Nanobody mutants against a bacterial DUF4440 domain-containing protein

Target sequence: MPATSPAEMHLRFAEAFNRGDRESLLALYEPEATYVAGPEQLATGTAQLSAAFQQLLALKGHLALDTRFVSQCGDLALLIGDWSLTGAGSDGKAMVLHGNSVQVARRQADGSWRFVIDIPSGERILR

Starting nanobody, numbered sequentially rather than by an antibody scheme: EVQLVESGGGLVQAGGSLRLSCVASGISSVILIQAWYRQPPGNERDWVATILLGGTSLADSVKGRFTVSRDNAKNTLYLQMNSLEPEDTATYYCWDFSNKIWGQGTLVTVSS

In silico complex, binder last:
Amino acid sequence: MPATSPAEMHLRFAEAFNRGDRESLLALYEPEATYVAGPEQLATGTAQLSAAFQQLLALKGHLALDTRFVSQCGDLALLIGDWSLTGAGSDGKAMVLHGNSVQVARRQADGSWRFVIDIPSGERILR
Amino acid sequence: EVQLVESGGGLVQAGGSLRLSCVASGISSVILIQAWYRQPPGNERDWVATILLGGTSLADSVKGRFTVSRDNAKNTLYLQMNSLEPEDTATYYCWDFSNKIWGQGTLVTVSS
């Protein structure tokens, strides 16, 4: 289901992630989008993004993703989110991972929105 | 073909330290997430630690004693194990989420 505003993008991402739907995740990105996993760790374009999402979905965790900030200028929007990812741990306790995403989205000709730059752990890309 | 090779295991006295390594080869894409598991003798594999995008999560039984890290330039995942206890005796495995493969394992034996 496409996002019809920048504010919907995190909701659509979390929905697709939590049902394991890699194709819907990819549809939220432009074909040449860049996913910044860290310094000098880029995944660019559909094939590399698909491989990146396969890894994340293989954890089979639950993603909670809350939008903290959205600022739109024309056909561009900056989004900041807080996410937590919980999965199977040991000793009856869940594994929990956290991060802050920073993303740039762009309005498409059909009015939908797609990510063009995604920095899933913006707090960890600095030197 | 992606392969994972663990090393660094051995016999150590309680209270000692070891550093395990898991070297990945055949990598064609960015590695976002990796994990350490361990299998004590006669038991099932238990989760030990996960690293995702530089963030880490560790099992409660090893928090404060173990640290997980990754050297991206060397495609090497590390597990630093300090203050080892006999209960840490196990074969330790790294896990690659993308290819759904395990390494061969490295045995850690902690004597009392």

Every structure and binding effect described here was computed, not measured.

The first mutant was S29Y, in CDR1, where serine only grazed target A51 and Q55. Predicted affinity was greatly improved. The tyrosine lay against both residues, and binder V30 gained contact with target A43. The ring probably covered surface that serine was too short to reach. This mutant became the template.

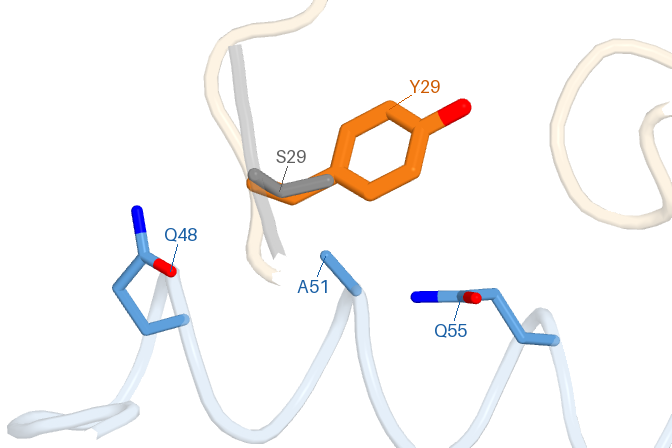
S29Y near target Q48, A51 and Q55, with the old side chain gray, the new one orange and target residues blue. Here and below, any dashes link polar atoms that lie close in one sampled model; the discussion ignores those that don't recur across predictions.

Y29Q+L32I changed two CDR1 residues. Y29 rested on target A51 and Q55, while L32 sat against target Y35, A52, Q55 and L56 and hydrogen bonded to Q55 through its backbone. The mutant was predicted to be a much weaker binder than the template. The pose shifted, Q29 kept only target A51, and I32 traded target Y35 for A37. Losing the ring or adding a branch near the backbone could have been responsible. Neither mutation was kept.

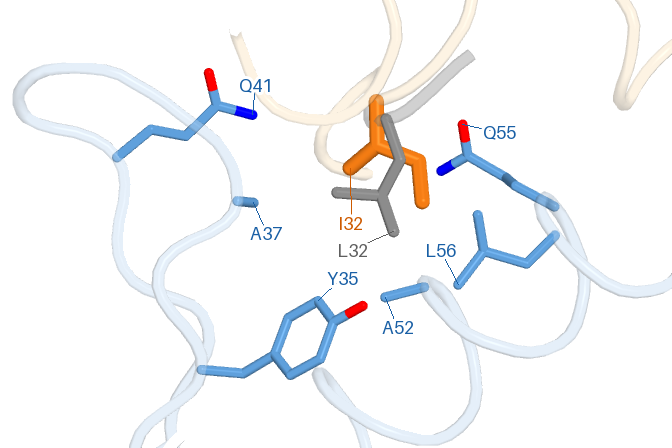
L32I with target Y35, A37, A52, Q55 and L56.

L32D+S57L replaced the same leucine along with CDR2 S57, which touched target L97 and hydrogen bonded to the backbone of target V96. Computed affinity fell sharply from the template's. No reliable pose emerged, so new contacts could not be assigned. Burying a carboxylate among largely nonpolar residues was a plausible cause, though L57 may have contributed. The pair was discarded.

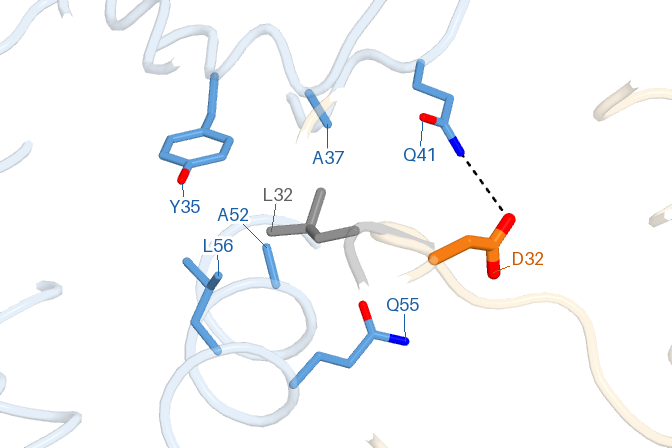
L32D with target Y35, A52, Q55 and L56.

S98D altered CDR3, where the serine's backbone hydrogen bonded to target Q54. Predicted affinity stood far below that of the template. The aspartate hydrogen bonded to target Q54 and touched Q55, and binder Y37 reached target S90. However, binder V30, L32 and W47 lost target A43, Y35 and G89, respectively. Those distant losses may have outweighed the local gain, and the template was unchanged.

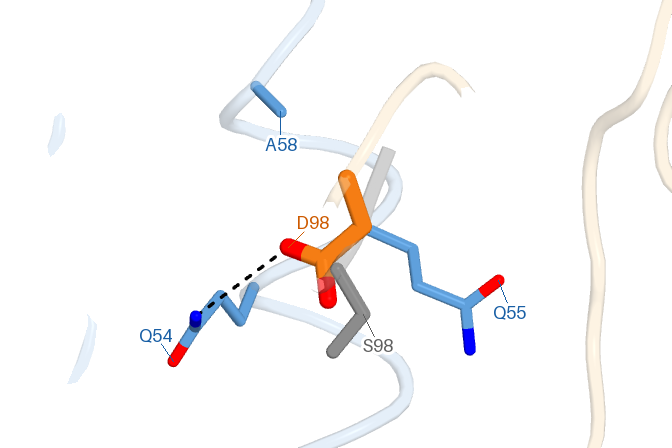
S98D with target Q54, Q55 and A58.

G55A+S98D combined that substitution with one at CDR2 G55, which had only skimmed target L97 and R124. Predicted binding moved upward. A55 rested on target L97, and D98 hydrogen bonded to target Q54 while lying against Q54 and Q55. Binder L52 and L53 both reached target L56, and the L53 backbone bonded to target S121, although CDR1 shed some contacts. Since S98D alone had fared badly, G55A appeared to make the difference, perhaps by settling CDR2, but it was not tested separately. The pair formed the new template.

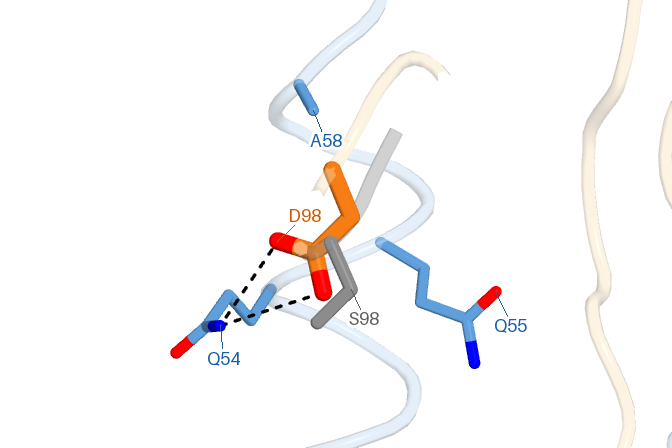
S98D, in the double mutant, with target Q54, Q55 and A58.

L52I changed a CDR2 leucine nestled among target L56, L85 and L97. It was expected to leave the nanobody far less able to bind. Of those partners isoleucine retained only L97, and binder S57 lost its hydrogen bond to target V96. The two side chains are equal in size, so shape probably mattered, with leucine's more distant branch better able to span this hydrophobic patch. L52 stayed.

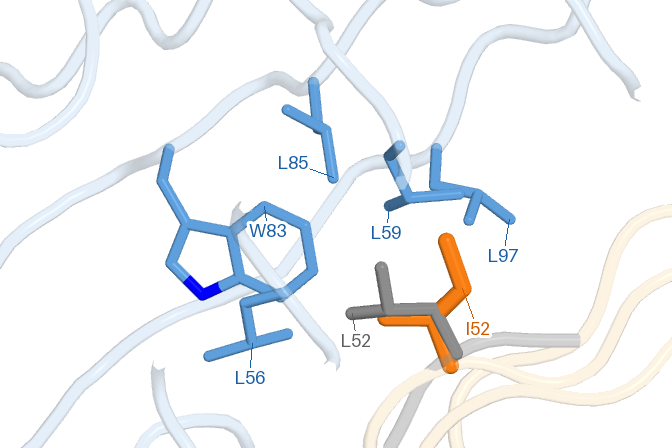
L52I with target L56, L85 and L97.

G54E+S57A lay within CDR2. The G54 backbone hydrogen bonded to target R124, while S57 touched target M95 and L97 and bonded to the V96 backbone. Predicted affinity was essentially unaltered. E54 lay along target S121 and R124, with its backbone now bonded to S121 and no salt bridge to the arginine. A57 kept the nonpolar contacts without the hydrogen bond. Gains and losses may have cancelled, and the pair was not adopted.

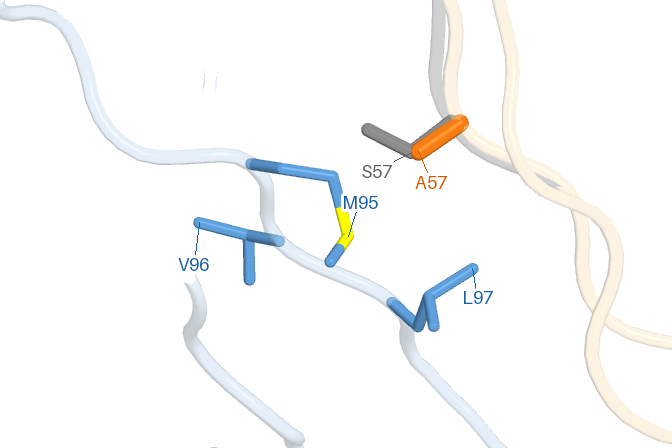
S57A with target M95, V96 and L97.

I33N+L52Y replaced CDR1 I33, which leaned on target Q55 and L59, and L52, which met target L56, L85 and L97. The result was a far weaker predicted binder than the template. It could not be placed on the target with confidence. Asparagine may have been too polar beside target L59, or tyrosine too bulky for the leucine site. Both were dropped.

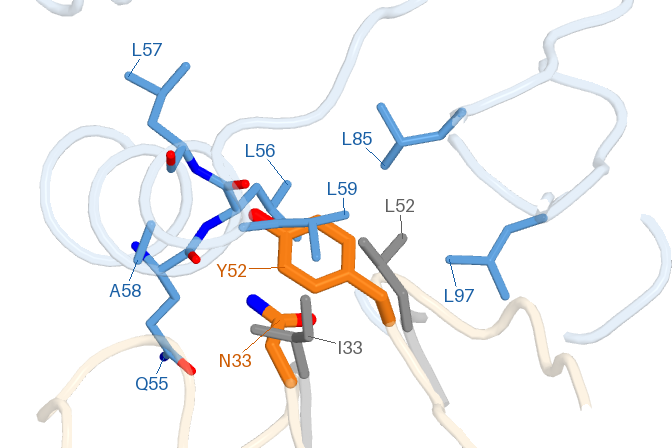
L52Y and I33N laid onto the template's pose, with target Q55, L56, L59, L85 and L97.

L53F+G54L enlarged adjacent CDR2 residues. L53 contacted target Y35, A37, L56 and P120, and the backbones of L53 and G54 bonded to target S121 and R124, respectively. Modelled affinity decreased relative to the template. F53 added target W83 but lost the S121 bond, L54 spread over target S121, R124 and I125, and binder L52 lost target L56. The added bulk may have disturbed the loop's fit. Neither mutation was retained.

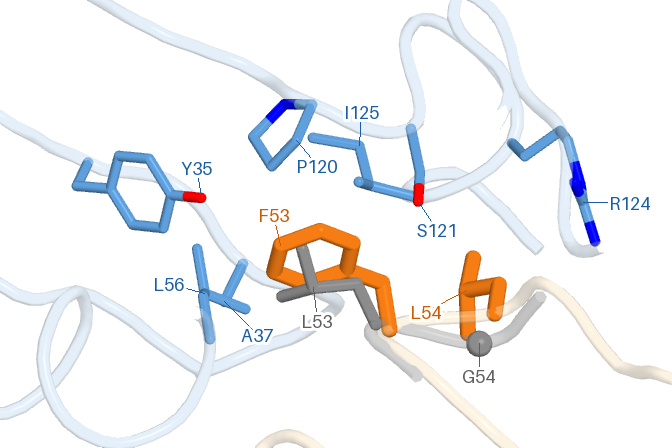
L53F and G54L with target Y35, A37, L56, P120, S121 and R124.

V30I lengthened a CDR1 residue that touched target Q41 and made a backbone hydrogen bond to target Q55. Predicted affinity stood about level with the template's. Isoleucine kept both interactions and also reached target L42. The extra methyl group seemed to fit while adding little, so the template kept valine.

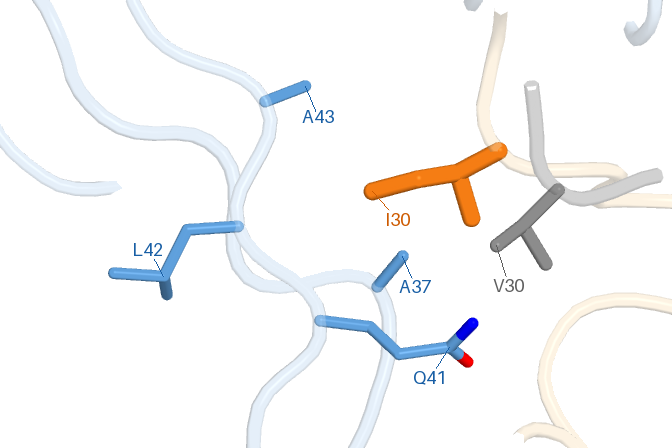
V30I with target Q41, L42 and A43.

A55S added a hydroxyl to the CDR2 alanine resting on target L97. The direction of predicted binding was downward. Serine held that contact and hydrogen bonded to the backbone of target H98, but binder L53 lost target L56. The new bond may not have repaid the cost of stripping water from the hydroxyl. A55 remained.

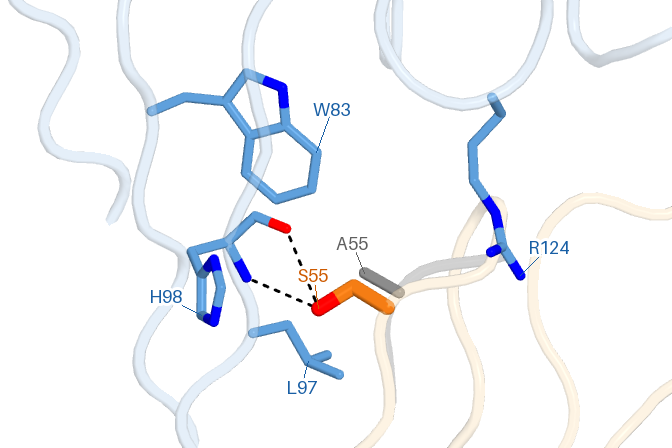
A55S with target W83, L97 and H98.

T50Y+F97G changed CDR2 T50, which touched target M95, and CDR3 F97, which covered target A58 and L59. The pair was predicted to leave the nanobody much less able to bind. Y50 still met target M95, but G97 merely brushed target Q55, and binder V30 and L32 lost their backbone bonds to that glutamine. Removing the phenyl ring from the target helix was the likelier cause, although it was not isolated. The mutant was set aside.

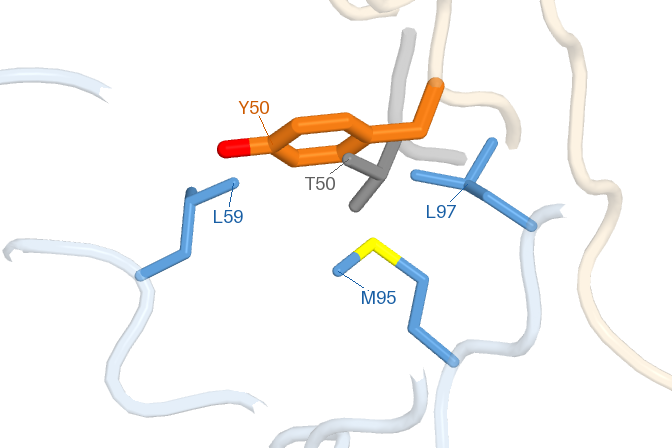
T50Y with target L59, M95 and L97.

L32S shortened the CDR1 leucine that contacted target A52, Q55 and L56 and bonded to Q55 through its backbone. Predicted affinity was severely compromised. Serine lost all of these and only grazed target Q41, while binder I31 moved onto target Y35 and A52. This single mutation suggested that leucine anchored the loop, which rearranged without it. L32 was kept.

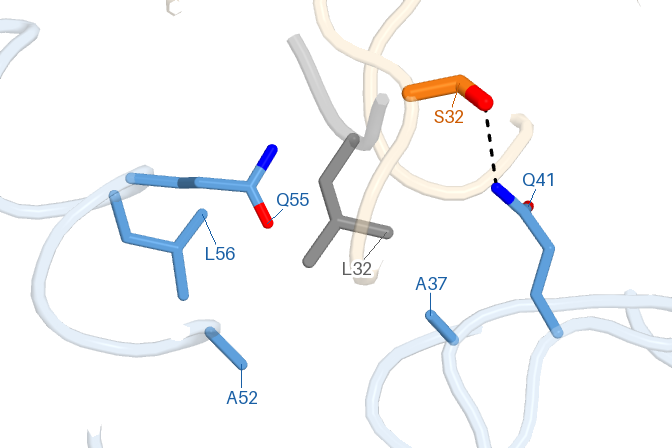
L32S with target Q41, A52, Q55 and L56.

I33V+S57A trimmed I33, which lay against target Q55 and L59, and S57, which touched target M95 and L97 and bonded to the V96 backbone. The mutant was a stronger predicted binder than the template. V33 and A57 preserved the same neighbors and the V96 bond disappeared, so the contacts did not explain the gain. S57A had been neutral alongside G54E, but neither mutation here was tested alone. Both entered the template.

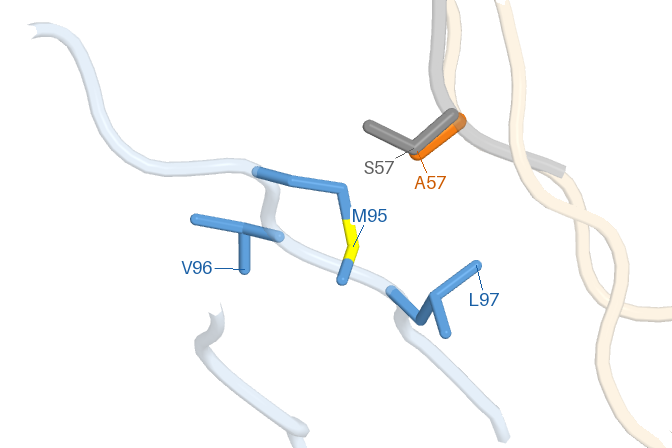
S57A, in the mutant with I33V, beside target M95, V96 and L97.

L32T+G54E replaced L32, now against target A37, A52 and Q55, and G54, whose backbone bonded to target R124. Computed affinity decreased steeply from the template's. T32 scarcely reached target Q55, E54 lay on target S121 and R124 without the hydrogen bond, and binder I31 again moved onto target Y35 and A52. The resemblance to L32S, and the earlier tolerance of G54E in a pair, pointed toward L32T. Neither was carried forward.

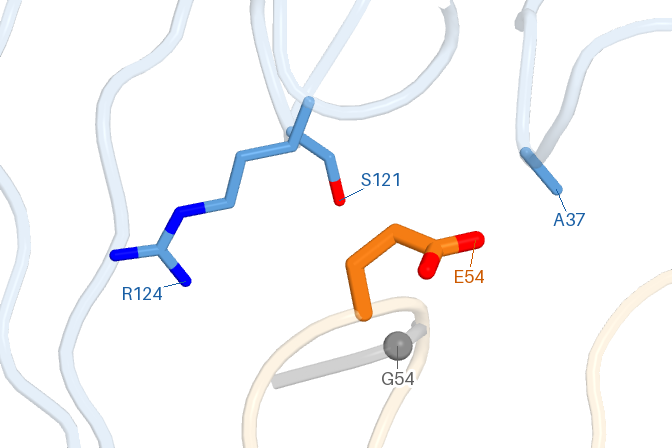
G54E with target A37, S121 and R124.

L32Y+A55Y put aromatic rings in place of L32, with its target A37, A52 and Q55 contacts, and A55, which now touched target W83. Predicted affinity stood below the template's. Y32 made only marginal contact with target Q55. Y55 reached target W83, H98, G99, S121 and R124 and bonded to the N100 and S121 backbones. Those contacts may have partly offset the missing leucine, since the decline was milder than with other replacements of L32. The template stood.

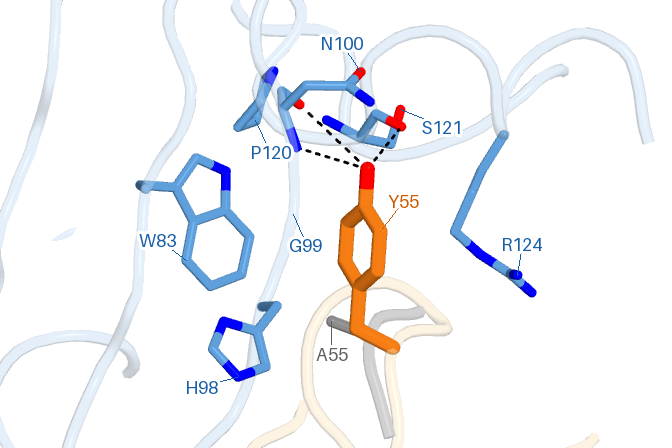
A55Y with target W83, H98, G99, N100, S121 and R124.

F97V shrank the CDR3 residue covering target A58 and L59. Predicted binding went sharply downward. Valine still touched both, and binder L53 lost target L56 while other contacts formed nearby. The partners alone did not account for so large a fall, but valine probably buried less of the helix than the ring had. F97 was retained.

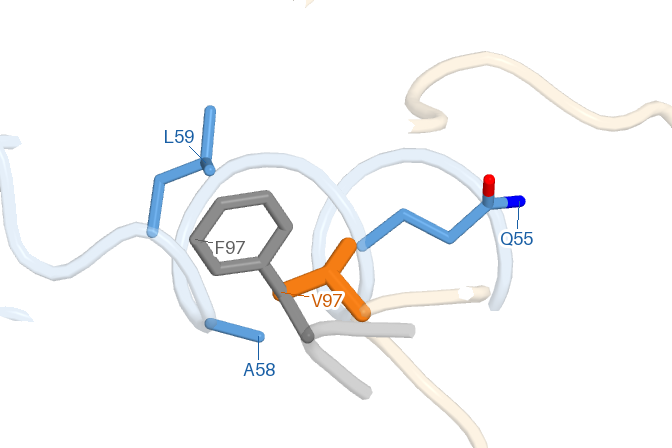
F97V with target Q55, A58 and L59.

The best design carried S29Y+I33V+G55A+S57A+S98D. It had a confidently modelled interface and was predicted to bind far better than the starting nanobody.

Final sequence: EVQLVESGGGLVQAGGSLRLSCVASGISYVILVQAWYRQPPGNERDWVATILLGATALADSVKGRFTVSRDNAKNTLYLQMNSLEPEDTATYYCWDFDNKIWGQGTLVTVSS

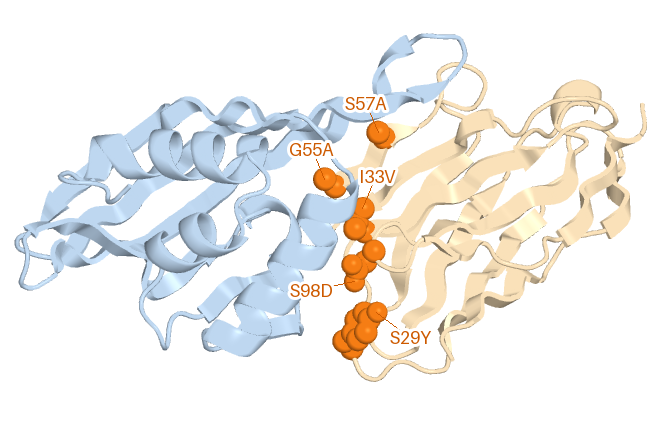
The final complex, with the target pale blue, the binder pale orange and side chains that differ from the start as orange spheres.

Overall, the predictions favored close, mostly nonpolar coverage of the target helix from A52 to L59. On the binder, this meant tyrosine at 29, leucine at 32, a small aliphatic residue at 33 and phenylalanine at 97. Valine or isoleucine served at 30, and the backbones at 30 and 32 hydrogen bonded to target Q55. Aspartate at 98, bonded to target Q54, was favored only together with alanine at 55.

In CDR2, the predictions favored leucines at 52 and 53 around target L56, glycine at 54 beside target R124, and alanines at 55 and 57 against the target strands bearing W83, M95 and L97. Framework W47 on target M95 and the salt bridge from binder D60 to target K93 were present in both the starting and final designs, but were never mutated.

The changes to avoid, by these predictions, were replacing binder L32, shrinking F97, swapping L52 even for its isomer, enlarging 53 and 54 together, and putting serine at 55. Extra hydrogen bonds or contacts were no guarantee of better predicted affinity, particularly when existing nonpolar contacts were lost.